# An antibody on the helical face of a CopG family regulator

The surface this antibody covers is mostly helical, with methionines, leucines and aromatic rings bordered by acidic side chains. It belongs to a CopG family transcriptional regulator from Chloroflexota, and the sequence used may be just one domain of that protein.

Target: MAHETLDLSSLTEQDRFLTEEEDRAIMENIAQTNFGMSLAEFTKAWMAGEFDDDHERHGDVISLAMMLPEYWTK

Starting antibody Fv: VH: EVQLVESGGGLVQPGRSLKLSCLASGSISGRRAFKWIRQAPGKGLEWVASIFIKTDNTYYADTVKGRFTISRDNARNTLYLQMTSLRSEDTALYYCAAPSFLLPLTWSEFWGPGTVVTVSS VL: EIVLTQSPTTMAASPGEKVTLNCLASSSLFDLTWYQQKSGASPKLWIYGTSVLASGVPNRFSGSGSGTSYSLAISSMEAEDVATYYCLHGIFQPFATFGAGTKLELK

Predicted structure:
């Protein structure tokens, strides 16, 4: 049975532009690993300012948030 | 690991055209802007143009707007800068820069060694 | 248009000294990015999101600031830190603006 977790190391070994699905899979894995939430849940929380006071996780928050289209529209 | 190689620079007269290429290898995210940045001899960095791969939206510095066109060919993993109506002020080393991921998650941006454009009478 | 003013233009520091480089924006920013460029080399992403160190950047570096005032600091200067440092607004925005750079030299 295939696991839900994508092997991110295999993606970093590609020699091409990543597909939209591959970029999303990376972001979903990061959201789950670093925040225990889906990418959709992370995006909603971030847009609502729920991480604004989270100085300890600032780097992880920015690293994921700046991959979102919503980041670019701020 | 991401590697970028620019090409297409050269010595040209004012008013002429050049097309620069940036060949990328490695895994390149489509969620960020690819950029052309230039550096005139002995001067600082100047942003020239950006393209967002996902939307194909393009953006240009005022100094090049209307003369330069950024574009891409995903099948060849290549970014382009078409330059027209070149001026002596366009003389610079031209870099491309591409975004990518490293694991565990950290964001990174990779630059090529640049290609030299000299615009001189 | 955002204008970034870096100060000082040139700075010299002895090994072990604390170094602080400043970047002042003409209007309030969301975040700020720093690049390091060694002589004869391509620039490298150094600090993004104001305070997040890029991969491979030594922990002696830090970034801080908010609003219009931002800084890059080195807690203890090392010879390998000799470079020009550029601040940038807009690495993740449609328009990018570089400061003019601060050249850091070994005293």
């Amino acid at each position: 049975m295939a696991h839900e977790t994508l092997d991110l190391s295999s993606l970093t070994e590609q020699d091409r532009f990543l597909t939209e699905e591959e970029d999303r899979a990376i972001m979903e894995n990061i959201a789950q690993t670093n925040f225990g939430m889906s990418l959709a849940e992370f995006t909603k929380a971030w847009m609502a300012g729920e991480f604004d006071d989270d100085h300890e996780r600032h780097g992880d928050v920015i690293s994921l948030a700046m991959m979102l289209p919503e980041y670019w529209t701020k | 690991e991401v590697q970028l190689v620019e090409s297409g620079g050269g010595l040209v007269q004012p008013g002429r055209s050049l097309k620069l290429s940036c060949l990328a290898s490695g895994s390149i995210s489509g969620r960020r802007a690819f950029k052309w940045i230039r550096q005139a001899p002995g001067k600082g960095l100047e942003w020239v143009a950006s393209i967002f791969i996902k939307t194909d939206n393009t953006y240009y510095a005022d100094t090049v707007k209307g003369r330069f066109t950024i574009s891409r060919d995903n099948a060849r993993n290549t970014l382009y800068l078409q330059m027209t109506s070149l001026r002596s002020e366009d003389t610079a080393l031209y870099y491309c820069a591409a975004p990518s991921f490293l694991l565990p998650l950290t964001w990174s941006e990779f630059w090529g060694p640049g290609t030299v454009v000299t615009v001189s009478s | 248009e955002i204008v970034l003013t870096q100060s000082p233009t040139t700075m010299a520091a002895s090994p072990g000294e604390k170094v602080t480089l400043n970047c002042l924006a003409s209007s309030s920013l969301f975040d700020l990015t720093w690049y390091q460029q060694k002589s004869g080399a391509s620039p490298k992403l150094w600090i993004y999101g104001t305070s997040v160190l890029a991969s491979g950047v030594p922990n002696r570096f830090s970034g801080s600031g908010s609003g219009t005032s931002y800084s890059l600091a080195i807690s203890s200067m090392e010879a390998e830190d000799v470079a020009t440092y550029y601040c940038l607004h807009g690495i993740f925005q449609p328009f990018a603006t570089f400061g003019a750079g601060t050249k850091l030299e070994l005293k």

Every structure here is a model, and the direction of each binding change comes from computation, with no measurement to confirm it. Antibody residues carry HC (heavy chain) or LC (light chain), and all others belong to the target. Numbering is sequential along each chain. In each round, a script edits the current lead, initially the starting antibody.

## The LC edge, from His58 to Tyr71

Round 1 combines HC p.Arg32Lys/p.Leu105Ile with LC p.Gly49Gln. HC Arg32 grazes Met66, Met67 and Trp72, HC Leu105 rests on Ile30, and the LC Gly49 backbone hydrogen-bonds to His58. The variant ranks lower, with no reliable docking model to explain why. A glycine that close to the target may leave little room for a side chain.

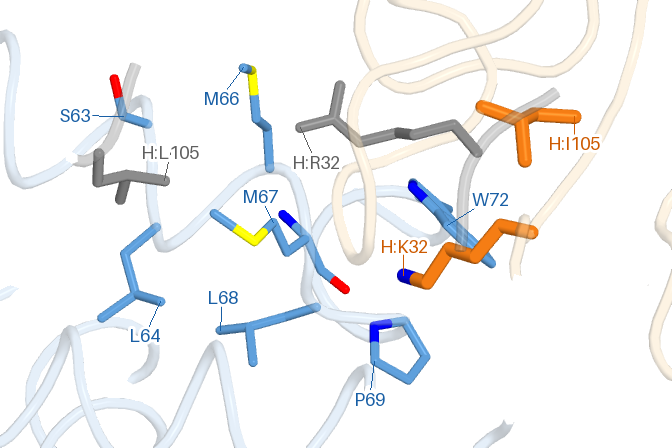
HC p.Arg32Lys/p.Leu105Ile laid onto the earlier pose near Met66, Met67 and Trp72, with old side chains gray, new ones orange and target residues blue. In every panel, a dashed line is a polar contact in that particular model; some don't hold up in repeat predictions, and the text doesn't count them.

Round 2 tries HC p.Gly26Ser and LC p.Gly49Asn/p.Phe92Tyr. HC Gly26 has no lasting contact, LC Gly49 holds His58, and LC Phe92 leans on Tyr71. The design comes out behind in the prediction. Its placement is uncertain, but a second loss involving LC Gly49 fits the idea that space there is tight.

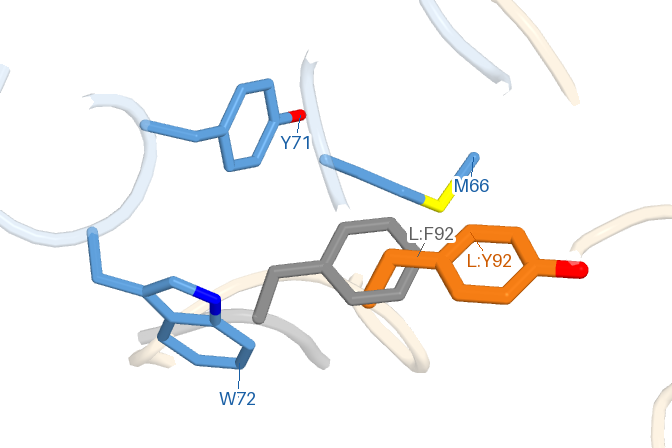
LC p.Phe92Tyr with Met66, Tyr71 and Trp72.

Round 3 brings HC p.Ser29Thr and LC p.Phe30Asn/p.Tyr48Arg. HC Ser29 has no regular partner, LC Phe30 brushes Trp46, and LC Tyr48 hydrogen-bonds to Ser63 while covering Met66. This set is predicted to bind worse and docks in no trustworthy way. Putting a charge where a ring covered methionine is one plausible cost.

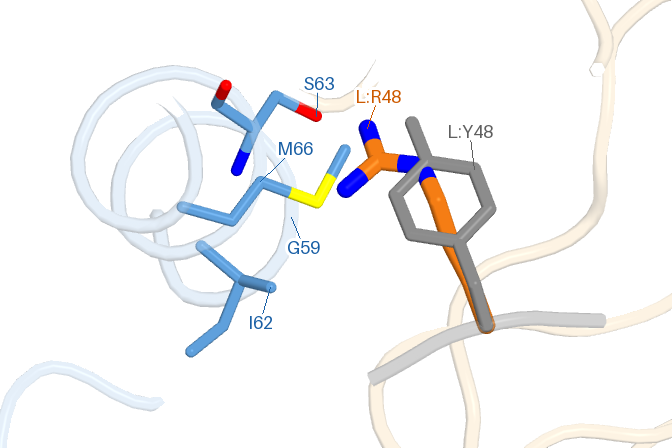
LC p.Tyr48Arg laid onto the earlier pose beside Ile62, Ser63 and Met66.

Round 4 is LC p.Phe30Leu/p.Val52His/p.Phe92Ile, changing the residues that skim Trp46, sit against Gly59 and meet Tyr71, respectively. It ranks lower, again without a dependable structure. Histidine may be too bulky against the helix at Gly59, and isoleucine cannot offer Tyr71 a flat aromatic face.

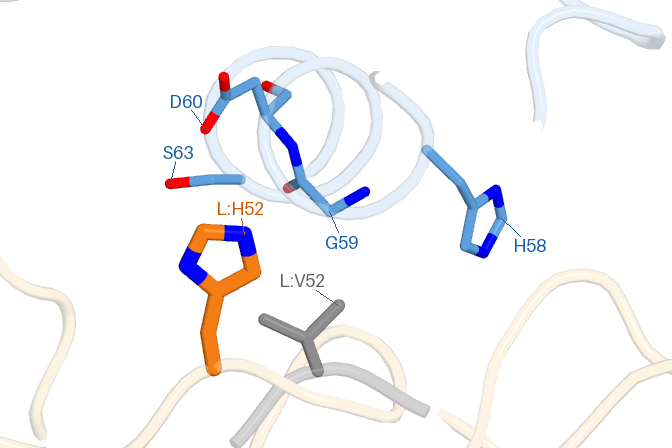
LC p.Val52His with His58, Gly59 and Ser63.

## The first and second HC loops

Round 5 makes HC p.Ser29Phe/p.Arg32Lys/p.Lys54Ile. HC Ser29 is unengaged, HC Arg32 only skirts Met66, Met67 and Trp72, and HC Lys54 forms a salt bridge with Glu20. The modelled interface improves, and this becomes the current lead.

HC Phe29 now settles on Leu11, Thr12 and Ile26. HC Lys32 pairs with Asp23, hydrogen-bonds to the Met67 backbone and lies along Met67 and Trp72. HC Ile54 trades the salt bridge for packing against Glu20 and Asp23. Nearby, HC Ile53 gains Phe17, while LC Phe30 and LC Asp31 tighten on Trp46 and Tyr71. Covering a hydrophobic patch and pairing with Asp23 probably outweigh the lost bridge. No edit can take sole credit, and the same lysine was part of the loss in round 1.

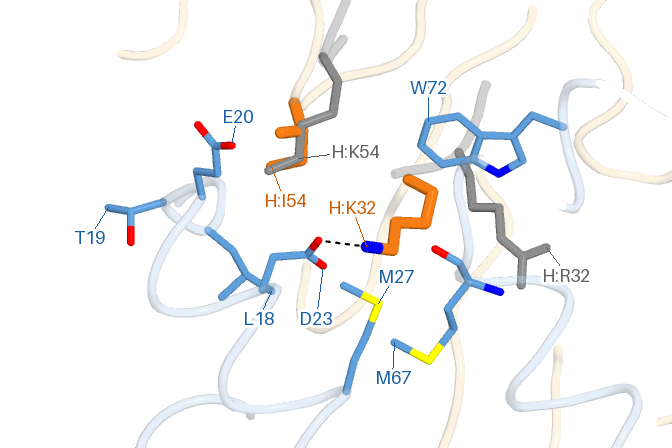
HC p.Arg32Lys/p.Lys54Ile with Glu20, Asp23, Met67 and Trp72.

Round 6 tests HC p.Phe34Tyr and LC p.Asp31Tyr/p.Phe92Val. HC Phe34 touches Phe17, LC Asp31 hydrogen-bonds to Tyr71, and LC Phe92 spans Met66, Tyr71 and Trp72. The modelled interface deteriorates. HC Tyr34 keeps Phe17, and LC Tyr31 hydrogen-bonds to Trp46 and contacts Ile62 and Tyr71, but LC Val92 reaches only Trp72. HC Gly26 also loses Asp15, and LC Phe30 loses Tyr71. The new contacts apparently fail to repay the lost hydrogen bond and aromatic packing at Tyr71.

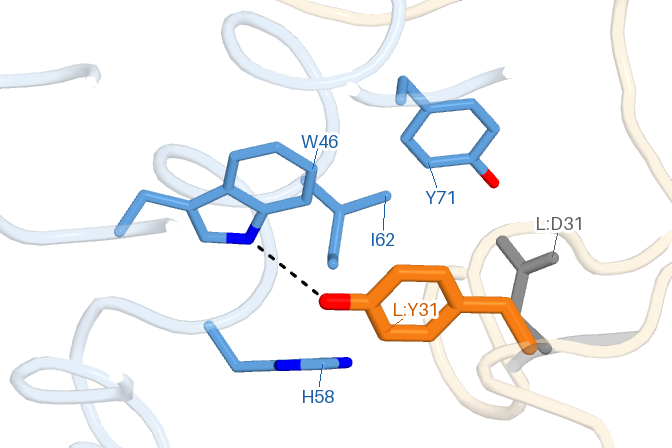
LC p.Asp31Tyr with Trp46, Ile62 and Tyr71.

Round 7 applies HC p.Ile28Tyr/p.Phe52Met/p.Leu103Ala. These residues respectively contact Phe17, lie on Trp72 and just reach Leu8. The combination is predicted to diminish binding. HC Tyr28 shifts to Leu18 and Ile26, HC Met52 stays on Trp72, HC Ala103 holds nothing, and LC Asp31 stops packing against Tyr71. Leaving Phe17 and shortening a hydrophobic side chain may both contribute.

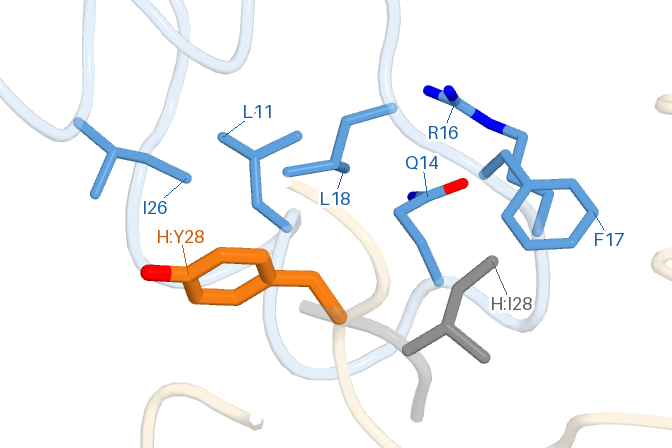
HC p.Ile28Tyr with Phe17, Leu18 and Ile26.

## The centre, around Met66 and Met67

Round 8 joins HC p.Leu105Tyr/p.Trp107Phe to LC p.Asp31Phe. HC Leu105 nestles among Ile30, Ser63 and Leu64, and LC Asp31 bonds to Tyr71. HC Trp107 covers Ser63, Met66 and Met67 and hydrogen-bonds to the Ser63 backbone. The variant ranks far lower, with no credible bound arrangement. Phenylalanine can make neither side-chain hydrogen bond, and tyrosine may overfill the leucine's space.

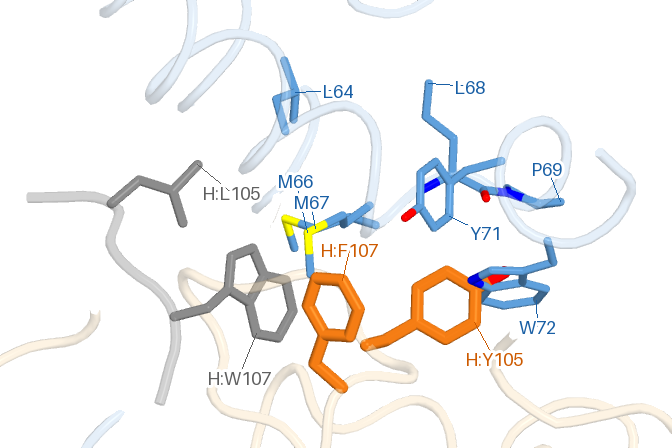
HC p.Leu105Tyr/p.Trp107Phe laid onto the earlier pose near Leu64, Met66 and Met67.

Round 9 pairs HC p.Ser27Leu/p.Phe101Asp with LC p.Asp31Leu. HC Ser27 skims Leu11 through Gln14, HC Phe101 presses on Ile26, Ile30 and Met67, and LC Asp31 engages Tyr71. The design is predicted to bind much worse, and its position is unresolved. A carboxylate in that oily cluster is the likeliest problem, since it would shed water without gaining a partner.

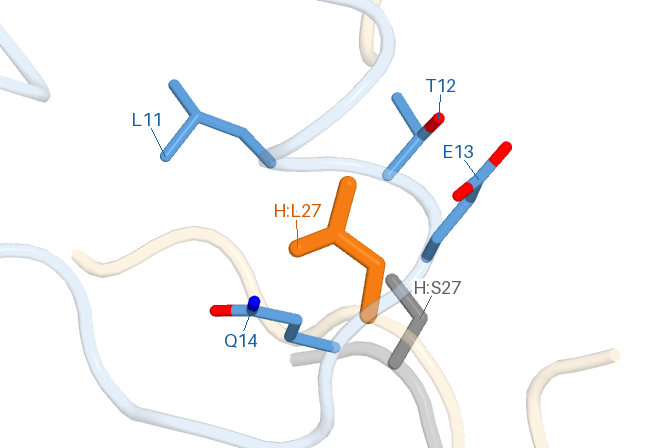
HC p.Ser27Leu with Leu11, Thr12, Glu13 and Gln14.

Round 10 introduces HC p.Lys32Met and LC p.Val52Thr/p.Pro94Phe. HC Lys32 links Asp23 to the Met67 backbone, LC Val52 meets Gly59, and LC Pro94 lightly touches Trp72. This one comes out far behind in the prediction, without a convincing complex. Methionine has roughly lysine's reach but lacks the charged tip that both links need. Replacing the proline could also loosen its loop.

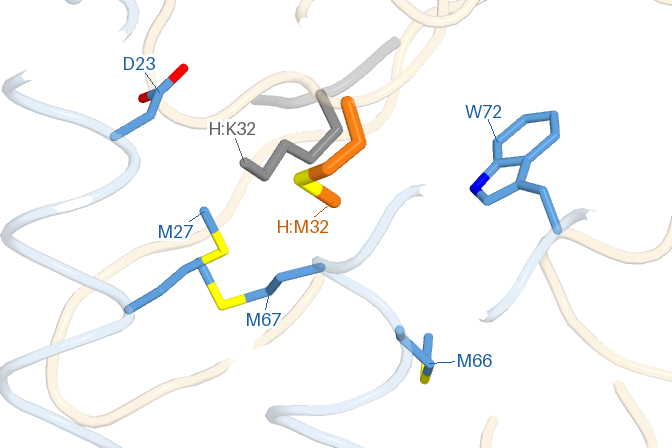
HC p.Lys32Met with Asp23, Met67 and Trp72.

Round 11 consists of HC p.Phe34His/p.Leu103Val/p.Trp107Pro, at the Phe17 contact, the faint Leu8 contact and the cover over Ser63, Met66 and Met67. The modelled interface deteriorates sharply, and no new contacts can be trusted. Proline lacks tryptophan's broad ring and hydrogen-bond donor, and it may bend the third HC loop.

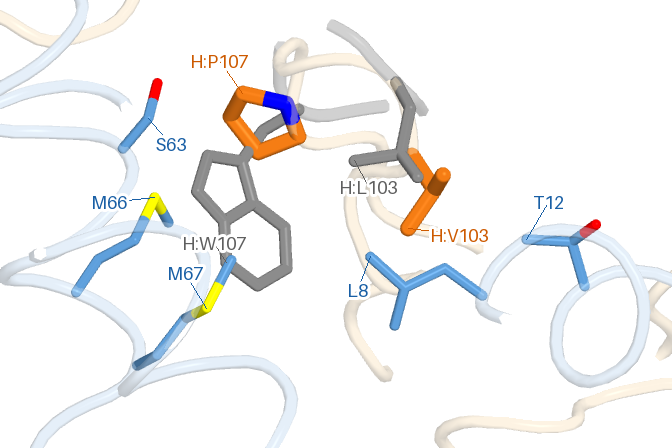
HC p.Leu103Val/p.Trp107Pro with Leu8, Ser63, Met66 and Met67.

Round 12 makes HC p.Ile28Ser/p.Phe29Leu/p.Lys32Arg. HC Ile28 rests on Phe17, HC Phe29 covers Leu11, Thr12 and Ile26, and HC Lys32 ties Asp23 to Met67 beside Trp72. The prediction is about level, so the current lead stays.

HC Ser28 leaves Phe17, hydrogen-bonds to the Gln14 and Arg16 backbone and contacts Leu18, while HC Arg31 picks up Phe17. HC Leu29 covers the same patch as before. HC Arg32 keeps the salt bridge and backbone bond, though it loses Trp72. These replacements seem to preserve the chemistry that matters.

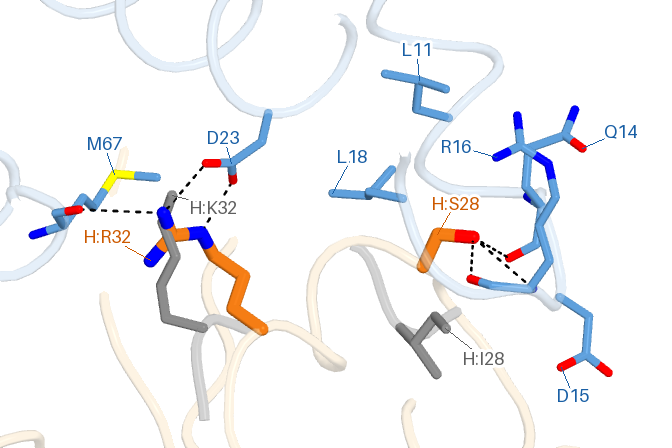
HC p.Ile28Ser/p.Lys32Arg with Gln14, Arg16, Asp23 and Met67.

Round 13 combines HC p.Lys32Tyr/p.Trp107Asn with LC p.Ile91Lys. The HC residues hold Asp23 and the stretch from Ser63 to Met67, while LC Ile91 grazes Met66. The edits are predicted to diminish binding greatly, and the docking is indeterminate. Losing the salt bridge while placing polar groups over the methionines could explain it.

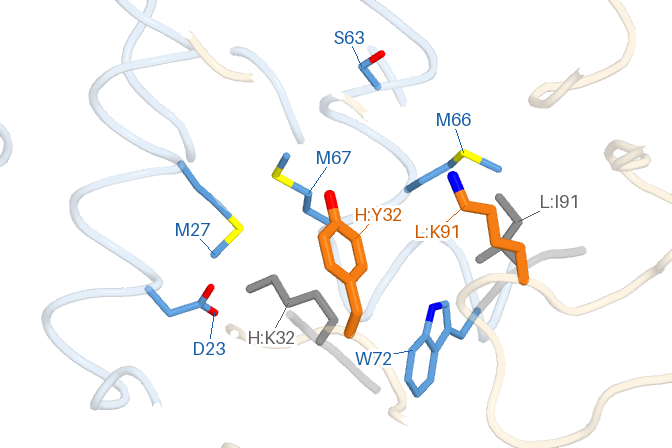
HC p.Lys32Tyr and LC p.Ile91Lys with Asp23, Met66 and Met67.

Round 14 is HC p.Lys32Tyr/p.Leu105Glu/p.Trp107Leu, changing the Asp23 partner, the leucine against Ile30 and Leu64, and the ring over Met66 and Met67. It ranks much lower and finds no settled position. Asp23 again loses its countercharge, and glutamate probably suits the leucine's nonpolar surroundings poorly.

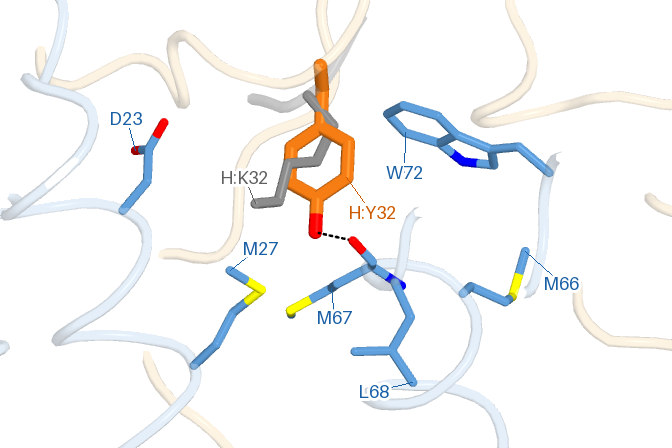
HC p.Lys32Tyr with Asp23, Met27, Met67 and Trp72.

Round 15 tries HC p.Lys32Arg/p.Trp107Leu and LC p.Gln93Ser. HC Lys32 pairs with Asp23, HC Trp107 holds Ser63 and both methionines, and LC Gln93 brushes Tyr71, Trp72 and Lys74. The variant falls far behind in the prediction, with no reliable structure. Since arginine was tolerated in round 12 and the glutamine is peripheral, suspicion falls on the loss of tryptophan. Hydrophobicity alone seems insufficient there.

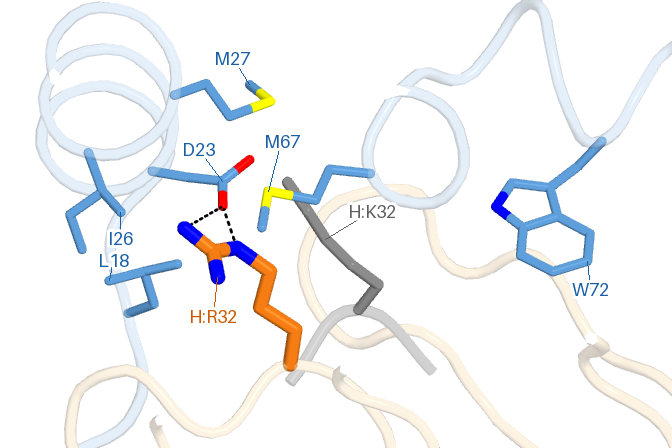
HC p.Lys32Arg with Asp23, Met67 and Trp72.

## The aromatic rim: Phe17, Trp46 and Trp72

Round 16 brings HC p.Phe52Pro/p.Ile53Tyr and LC p.Phe30Asp. HC Phe52 lies on Trp72, HC Ile53 on Phe17, and LC Phe30 among Trp46, Tyr71 and Lys74. Predicted binding is far worse, and the placement is unclear. Proline may distort the second HC loop, while aspartate gives up packing and brings a negative charge to an already acidic target.

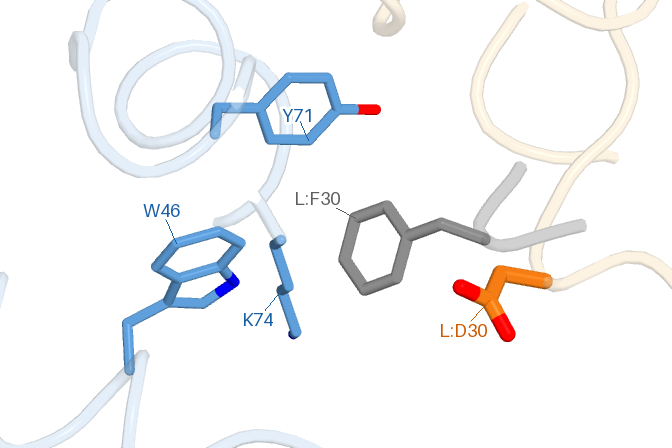
LC p.Phe30Asp with Trp46, Tyr71 and Lys74.

Round 17 applies HC p.Arg31Ile/p.Ala33Ile and LC p.Phe30Lys. Neither HC residue has a consistent target contact, while LC Phe30 touches Trp46, Tyr71 and Lys74. The set is predicted to boost binding greatly and becomes the current lead.

HC Ile31 lands on Phe17, and LC Lys30 lies along Trp46 and hydrogen-bonds to its backbone. HC Ile33 still has no steady contact. Elsewhere, HC Ile28 gains Asp15, HC Phe29 gains Leu18 and HC Leu103 gains Thr12. HC Gly26 loses Asp15, HC Asn74 loses Phe17, and HC Lys32 stops packing on Met67.

Isoleucine plausibly suits the Phe17 ring, and lysine offers both a long nonpolar stem and a donor for a backbone carbonyl. The asparagine, leucine and aspartate tried at LC position 30 lack that combination, though every one of these edits came with others.

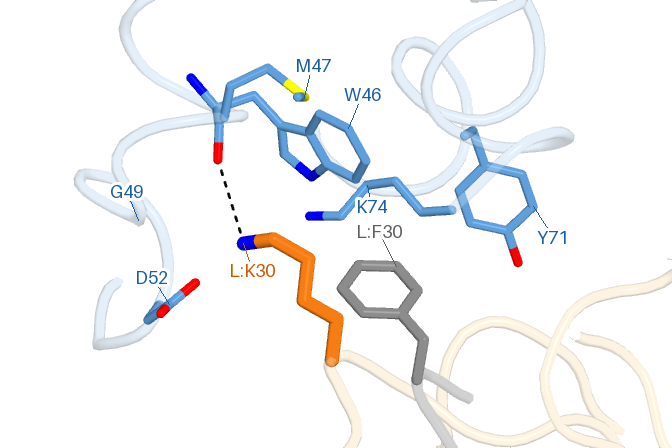
LC p.Phe30Lys with Trp46, Asp52, Tyr71 and Lys74.

Round 18 tests HC p.Gly26Arg/p.Phe52Tyr and LC p.Tyr48Leu. HC Gly26 hovers near Gln14 and Asp15, HC Phe52 meets Trp72, and LC Tyr48 covers Met66. The variant ranks lower. HC Tyr52 and LC Leu48 keep their partners, the HC Arg26 backbone hydrogen-bonds to Asp15, and LC Phe92 gains Met66. These contacts do not explain the decline.

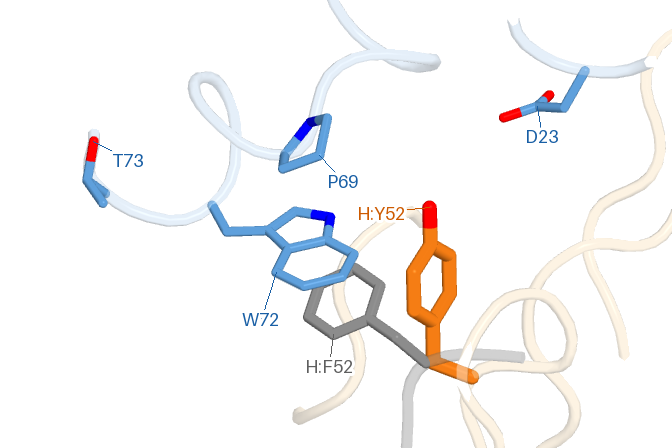
HC p.Phe52Tyr with Asp23, Pro69, Trp72 and Thr73.

## The whole interface

The best design is the one from round 17, carrying HC p.Ser29Phe/p.Arg31Ile/p.Arg32Lys/p.Ala33Ile/p.Lys54Ile and LC p.Phe30Lys. It is predicted to bind far better than the start, with moderate confidence in the modelled interface.

Final antibody: VH: EVQLVESGGGLVQPGRSLKLSCLASGSIFGIKIFKWIRQAPGKGLEWVASIFIITDNTYYADTVKGRFTISRDNARNTLYLQMTSLRSEDTALYYCAAPSFLLPLTWSEFWGPGTVVTVSS VL: EIVLTQSPTTMAASPGEKVTLNCLASSSLKDLTWYQQKSGASPKLWIYGTSVLASGVPNRFSGSGSGTSYSLAISSMEAEDVATYYCLHGIFQPFATFGAGTKLELK

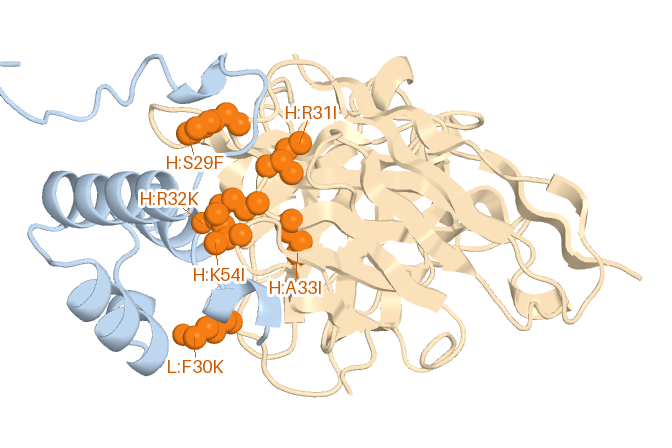
The final complex, with the target pale blue, the antibody pale orange and side chains that differ from the start as orange spheres.

The predictions favor a hydrophobic centre: HC Phe101 on Leu18, Ile26 and Met67, HC Leu105 on Ile30 and Leu64, and HC Trp107 over Met66 and Met67 with its bond to Ser63. Beside it, they favor phenylalanine or leucine at HC position 29, lysine or arginine at HC position 32 for Asp23, and nonpolar side chains around Phe17, including HC Ile31. At the rim, the preferred arrangement has LC Lys30 on Trp46, LC Asp31 bonded to Tyr71, LC Tyr48 on Met66, and HC Phe52 and LC Phe92 on Trp72.

They disfavor replacing HC Trp107, putting acids in the hydrophobic centre, removing the charge at HC position 32, enlarging LC Gly49 and making LC position 31 hydrophobic or aromatic. Because the edits always came in groups, each of these preferences remains an inference.